# Reading a nanobody interface with a KTSC domain

The target was a KTSC domain-containing protein from Alteribacter, possibly a single domain of it, and the binder was a nanobody (VHH).

Target sequence: MEMEFVQINDQQVKSLAYDDMNQQLHVRYQNGEYLVYYGVKKADYVALQGTADTAGFIDSKIALDYRSERMN

Starting binder: QVQLVESGGGLVQAGGSLRLSCAASGATVEFYYMTWFRQAPGKEREFVAAVRRNTDYATYLPSVKGRFTISRDNAKNTVYLQMSSLKPEDTAVYYCGGMDFDGDGTGVQYIYWGQGTQVTVSS

The site combined a helical face carrying the target's Asp59, Ala63 and Leu64, strands carrying Tyr29, Glu33, Leu35 and Ser68 to Arg70, and adjoining loops. Numbering ran sequentially along each chain, without an antibody scheme.

All structures and effects came from computational prediction, and none was confirmed by experiment. Each round altered the best design so far, called the reference. Substituted residues were always the binder's.

## Round 1

The substitutions were arginine 52 to tyrosine and threonine 55 to serine in CDR2, and phenylalanine 101 to glycine in CDR3. Arg52 had salt-bridged to target Asp59 and hydrogen-bonded to Tyr29. Thr55 had grazed target Gln12, while Phe101 had rested against target Leu35, Glu69 and Arg70.

Modelled with the target, the variant seemed a far weaker binder and had no reliable placement. Losing the charge or the ring could have been responsible.

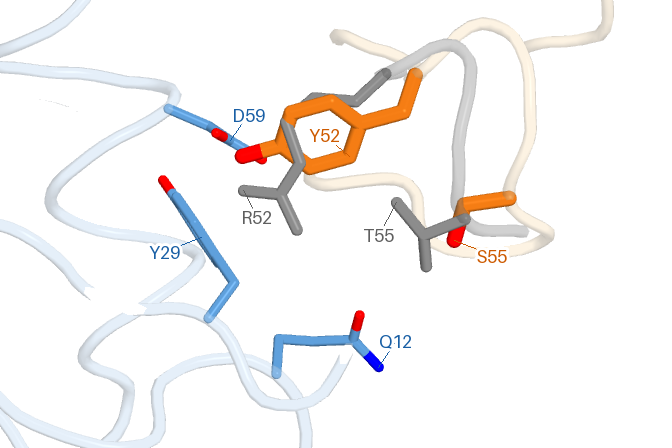
Arginine 52 to tyrosine and threonine 55 to serine, overlaid on the earlier pose near target Gln12, Tyr29 and Asp59, with old side chains gray, new ones orange and target residues blue. In every panel, a dashed line is a polar contact in that particular model; a bond that most other predictions lack is treated as absent in the text.

## Round 2

In CDR3, glycine 105 to threonine altered a residue that had brushed target Arg70.

The predicted interaction kept about the same strength, and the reference stayed. Threonine found no lasting partner, suggesting room for a small side chain but little reward.

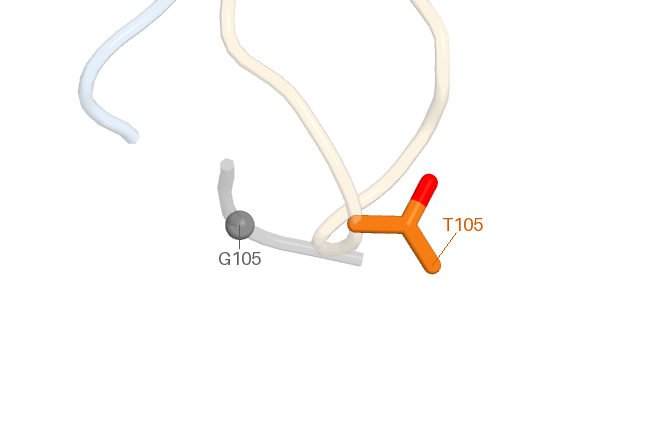
Glycine 105 to threonine, with no target residue near enough to draw.

## Round 3

This round combined tyrosine 33 to valine and threonine 35 to valine in CDR1 with tyrosine 57 to asparagine in CDR2. Tyr33 had covered target Asp59 and Ala63, hydrogen-bonding to the Asp59 backbone. Thr35 had lacked a regular partner. Tyr57 had lain against target Gln12 and Ala55 and hydrogen-bonded to Asp53.

For predicted binding, the combination was detrimental, and its pose was uncertain. Shrinking both tyrosines may have removed too much contact surface.

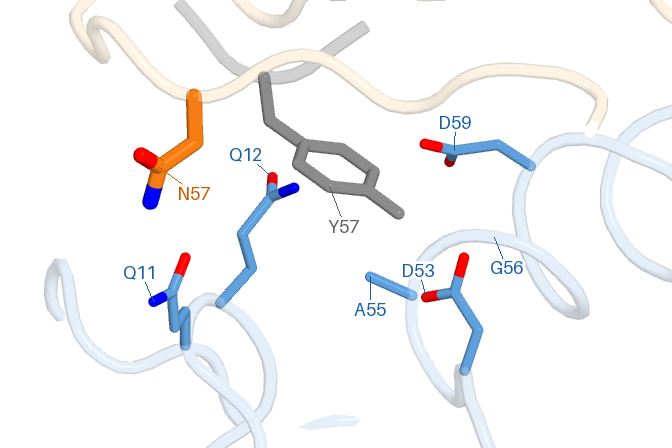
Tyrosine 57 to asparagine near target Gln12, Asp53 and Ala55.

## Round 4

Tyrosine 33 to glutamate came with threonine 106 to tyrosine and glycine 107 to lysine in CDR3. Tyr33 had covered the target helix, Thr106 had skimmed target Glu69 and Arg70, and Gly107 had shared a backbone hydrogen bond with that arginine.

The modelled variant appeared to bind far more weakly, without a dependable pose. Glutamate might have repelled target Asp59, though the other substitutions could also have contributed.

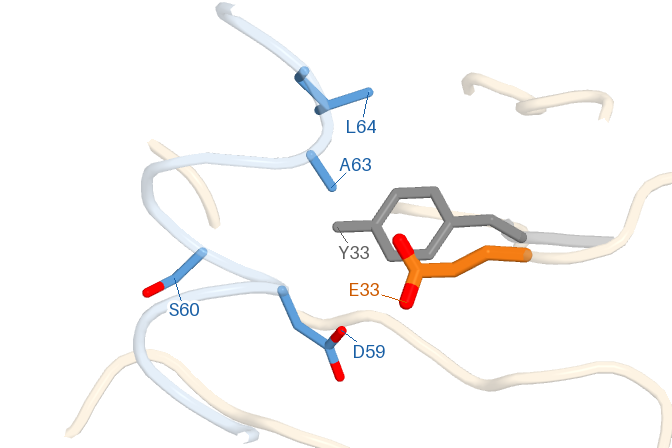
Tyrosine 33 to glutamate, overlaid on the earlier pose near target Asp59 and Ala63.

## Round 5

The substitutions were tyrosine 32 to phenylalanine in CDR1, arginine 52 to histidine, and glycine 103 to leucine in CDR3. Tyr32 had met target Leu35 and hydrogen-bonded to Glu33. Arg52 had paired with target Asp59, and Gly103 had made no consistent contact.

The predicted interaction lost much of its strength, and the placement was unresolved. Phenylalanine lacks the bonding hydroxyl, and histidine is short and mostly uncharged, so either could have mattered.

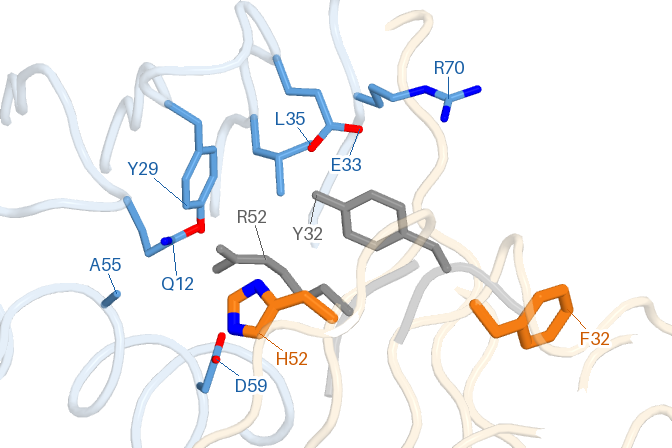
Arginine 52 to histidine and tyrosine 32 to phenylalanine, overlaid on the earlier pose near target Tyr29, Glu33 and Asp59.

## Round 6

Arginine 53 to glutamate reversed a CDR2 charge that had sat close to the like charge of target Arg70.

The substitution was detrimental to predicted binding. No trustworthy pose emerged to explain why, but target Glu33 was also nearby, so one repulsion may have replaced another.

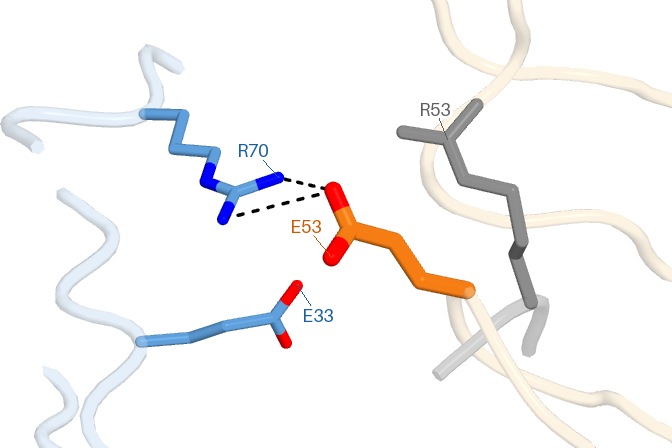
Arginine 53 to glutamate near target Glu33 and Arg70.

## Round 7

Arginine 52 to histidine joined methionine 99 to tyrosine and glycine 107 to arginine in CDR3. The old residues had, respectively, bridged to target Asp59, grazed Ser68 and bonded to the Arg70 backbone.

In the model, this seemed a far weaker binder with no clear placement. A lost salt bridge and a crowded strand were both plausible causes.

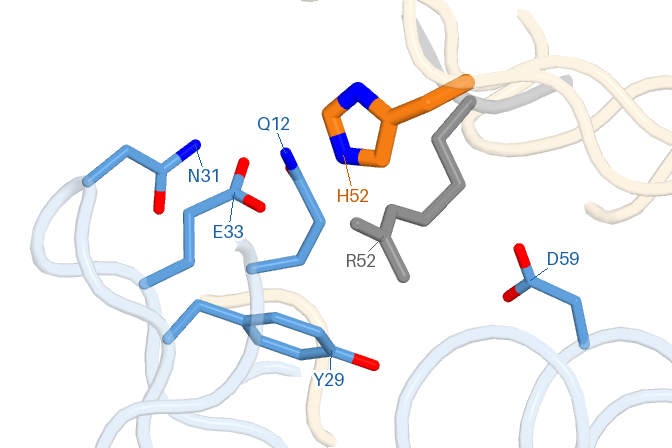
Arginine 52 to histidine, overlaid on the earlier pose near target Tyr29 and Asp59.

## Round 8

Glycine 107 to aspartate altered only the residue bonded to the backbone of target Arg70.

The predicted interaction weakened greatly, and the pose was unreliable. Aspartate may have hindered the backbones' close approach while repelling target Glu69.

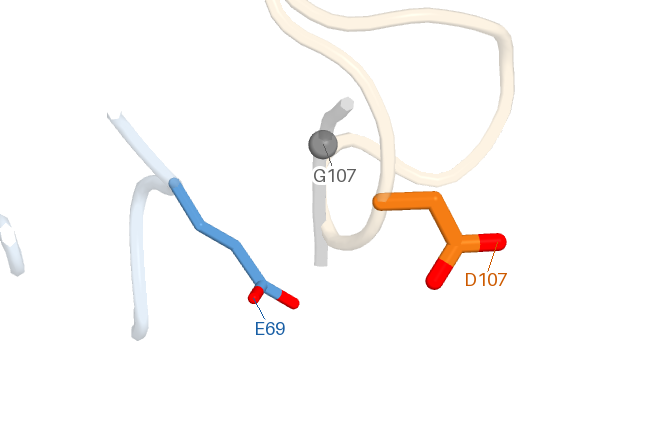
Glycine 107 to aspartate near target Glu69.

## Round 9

Arginine 52 to phenylalanine replaced the partner of target Asp59 and Tyr29.

For predicted binding, this was highly detrimental, leaving no credible pose. A phenyl ring can supply neither a salt bridge nor arginine's hydrogen bonds. The result fitted the tyrosine and histidine variants and suggested that the position needed a long, positive side chain.

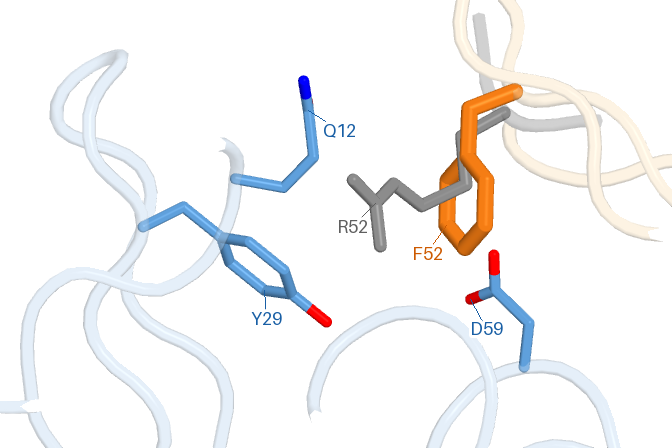
Arginine 52 to phenylalanine, overlaid on the earlier pose near target Gln12, Tyr29 and Asp59.

## Round 10

In CDR2, alanine 50 to aspartate altered a residue in light contact with target Asp59.

The modelled variant seemed a far weaker binder and could not be placed reliably. Two carboxylates in a confined space would probably repel.

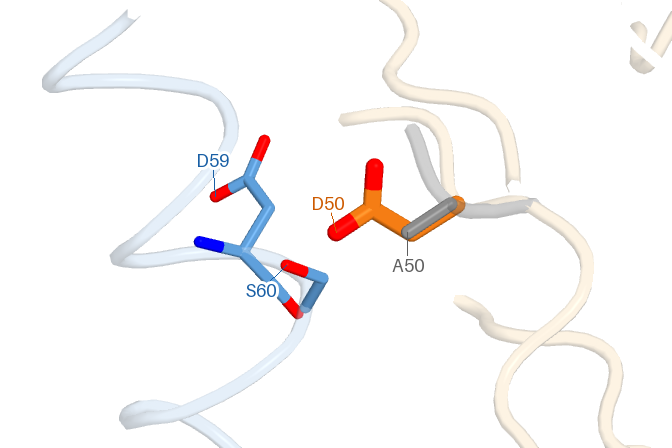
Alanine 50 to aspartate, overlaid on the earlier pose near target Asp59 and Ser60.

## Round 11

Glycine 107 to lysine, on its own, revisited the backbone partner of target Arg70.

The predicted interaction lost strength, though less than with aspartate, and its geometry was uncertain. Since both charges fared poorly, crowding or lost flexibility seemed likely, with lysine perhaps better tolerated beside target Glu69.

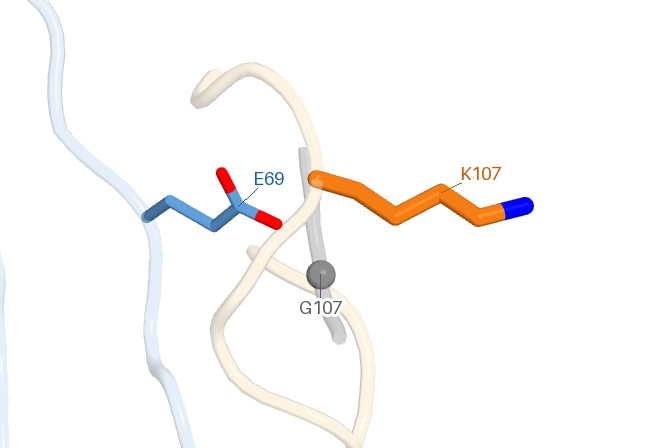
Glycine 107 to lysine near target Glu69.

## Round 12

In CDR3, aspartate 104 to tyrosine replaced a residue with no persistent target contact.

This was beneficial for predicted binding, and the variant became the reference. Tyrosine found no regular partner either, while the binder's Tyr33 lost its bond to the target Asp59 backbone and Arg52 its bond to Tyr29. The contacts did not explain the gain, which might have reflected loop shape or reduced negative charge.

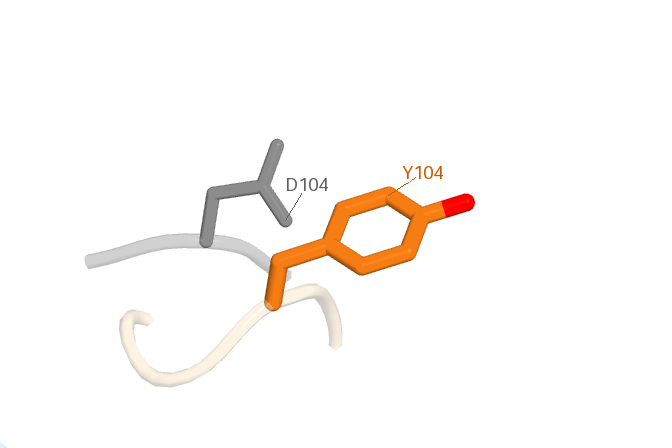
Aspartate 104 to tyrosine, with no target residue near enough to draw.

## Round 13

The substitutions were threonine 106 to arginine, valine 108 to threonine and glutamine 109 to asparagine, all in CDR3. Thr106 had skimmed target Glu69 and Arg70, and Val108 had brushed Arg67 and Ser68. Gln109 had leaned on target Arg67 and hydrogen-bonded to Ser68.

The modelled variant seemed a stronger binder, and all three substitutions were carried forward. Arg106 only grazed target Glu69, Asn109 only grazed Arg67, and Thr108 had no stable partner. These sparser contacts left the gain unexplained, although attraction between Arg106 and Glu69 was possible.

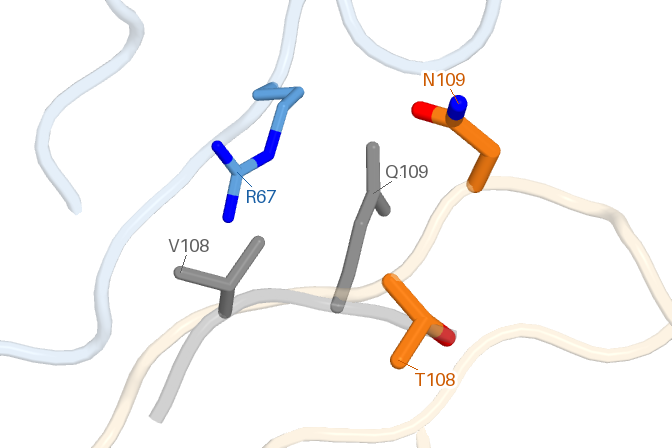
Glutamine 109 to asparagine and valine 108 to threonine near target Arg67.

## Round 14

In CDR2, asparagine 54 to arginine replaced a residue that lightly touched target Asn31 and Glu33 in the reference.

The predicted interaction lost a great deal of strength. Arginine landed near target Arg70, and the binder's Thr55 and Tyr57 lost hydrogen bonds, despite new packing elsewhere. The long, positive side chain probably fitted this loop poorly.

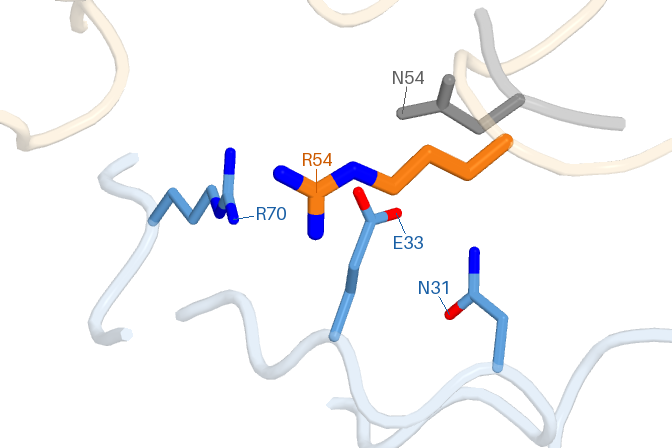
Asparagine 54 to arginine near target Asn31, Glu33 and Arg70.

## Round 15

Threonine 55 to serine removed a methyl group from a residue now hydrogen-bonded to target Gln12.

For predicted binding, this was detrimental. Serine kept the bond, but the binder's Arg52 switched from target Gln12 to Tyr29, and Tyr57 let go of target Asp53 and Ala55. The methyl may have helped shape CDR2.

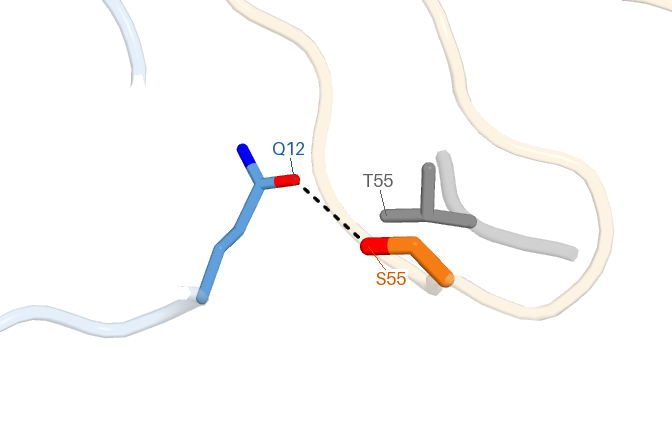
Threonine 55 to serine near target Gln12.

## Round 16

Asparagine 54 to arginine and threonine 55 to serine were combined with glycine 103 to methionine. Asn54 had brushed target Asn31 and Glu33, Thr55 had bonded to Gln12, and Gly103 had lacked a partner.

Modelled in complex, the variant seemed far weaker. Arg54 and Ser55 made only glancing contacts, and Met103 made none that lasted. Both CDR2 substitutions had been unfavorable alone. With no close approach to target Arg70 here, poor loop fit seemed a more general explanation than repulsion.

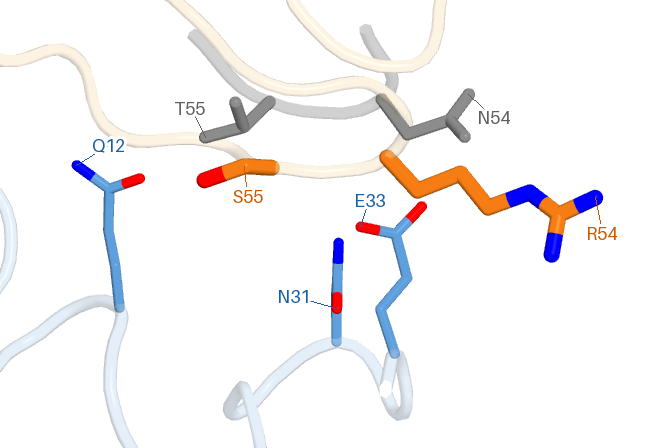
Asparagine 54 to arginine and threonine 55 to serine near target Gln12, Asn31 and Glu33.

## Round 17

The substitutions were tyrosine 33 to methionine, glycine 103 to methionine and glycine 107 to serine. In the reference, Tyr33 had covered target Asp59 and Ala63 and hydrogen-bonded to Asp59. Gly103 had lacked a partner, and Gly107 had only skimmed target Ser68 and Glu69.

The predicted interaction gained strength, and the variant became the reference. Met33 preserved the helix packing without the hydrogen bond, while Met103 stayed unengaged. Ser107 hydrogen-bonded to target Arg67 and the Ser68 backbone, perhaps fitting where larger, charged residues had not. No substitution could be credited separately.

Binder Tyr57 again lost its bond to target Asp53, so that loss alone probably did not explain earlier declines.

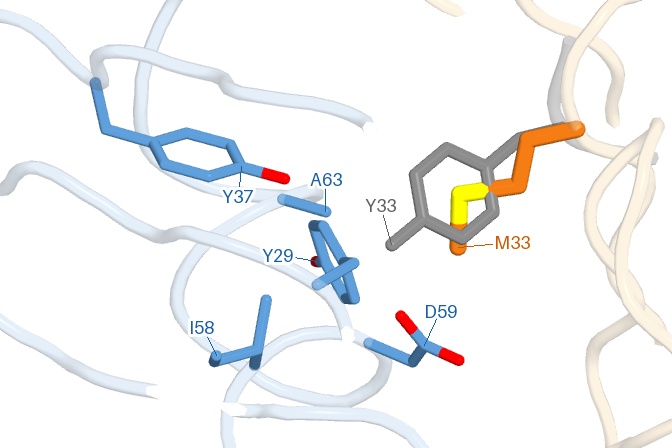
Tyrosine 33 to methionine near target Tyr37, Asp59 and Ala63.

## What the predictions favored

The best design combined the substitutions of rounds 12, 13 and 17. It was predicted to bind far better than the start, with moderate confidence in its interface.

Final binder: QVQLVESGGGLVQAGGSLRLSCAASGATVEFYMMTWFRQAPGKEREFVAAVRRNTDYATYLPSVKGRFTISRDNAKNTVYLQMSSLKPEDTAVYYCGGMDFDMYGRSTNYIYWGQGTQVTVSS

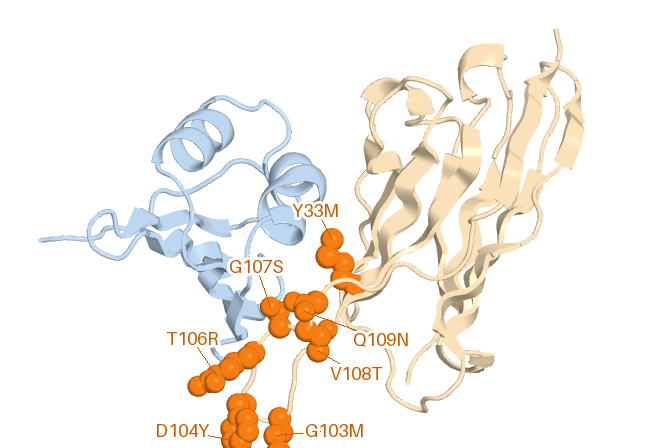
The final complex, with the target pale blue, the binder pale orange and side chains differing from the start as orange spheres.

The predictions favored surrounding target Asp59 with the binder's positive Arg52, hydrogen-bonding Thr59, small Ala50 and a sizeable uncharged residue at 33. The binder's aromatic Phe37, Phe47 and Tyr110 covered more of that helix. Its Tyr32 bonded to target Glu33, Tyr57 lay against Gln11 and Gln12, and Phe101 covered Leu35, Glu69 and Arg70, though none of these aromatics was tested alone.

Along target Arg67 to Arg70, the models favored small hydrogen-bonding residues such as the binder's Gly105, Ser107 and Asn109. They also preferred tyrosine to aspartate at binder position 104, for unclear reasons. They disfavored acids at binder positions 50 and 53, a ring in place of Arg52, arginine at 54, serine at 55 and either charge at 107.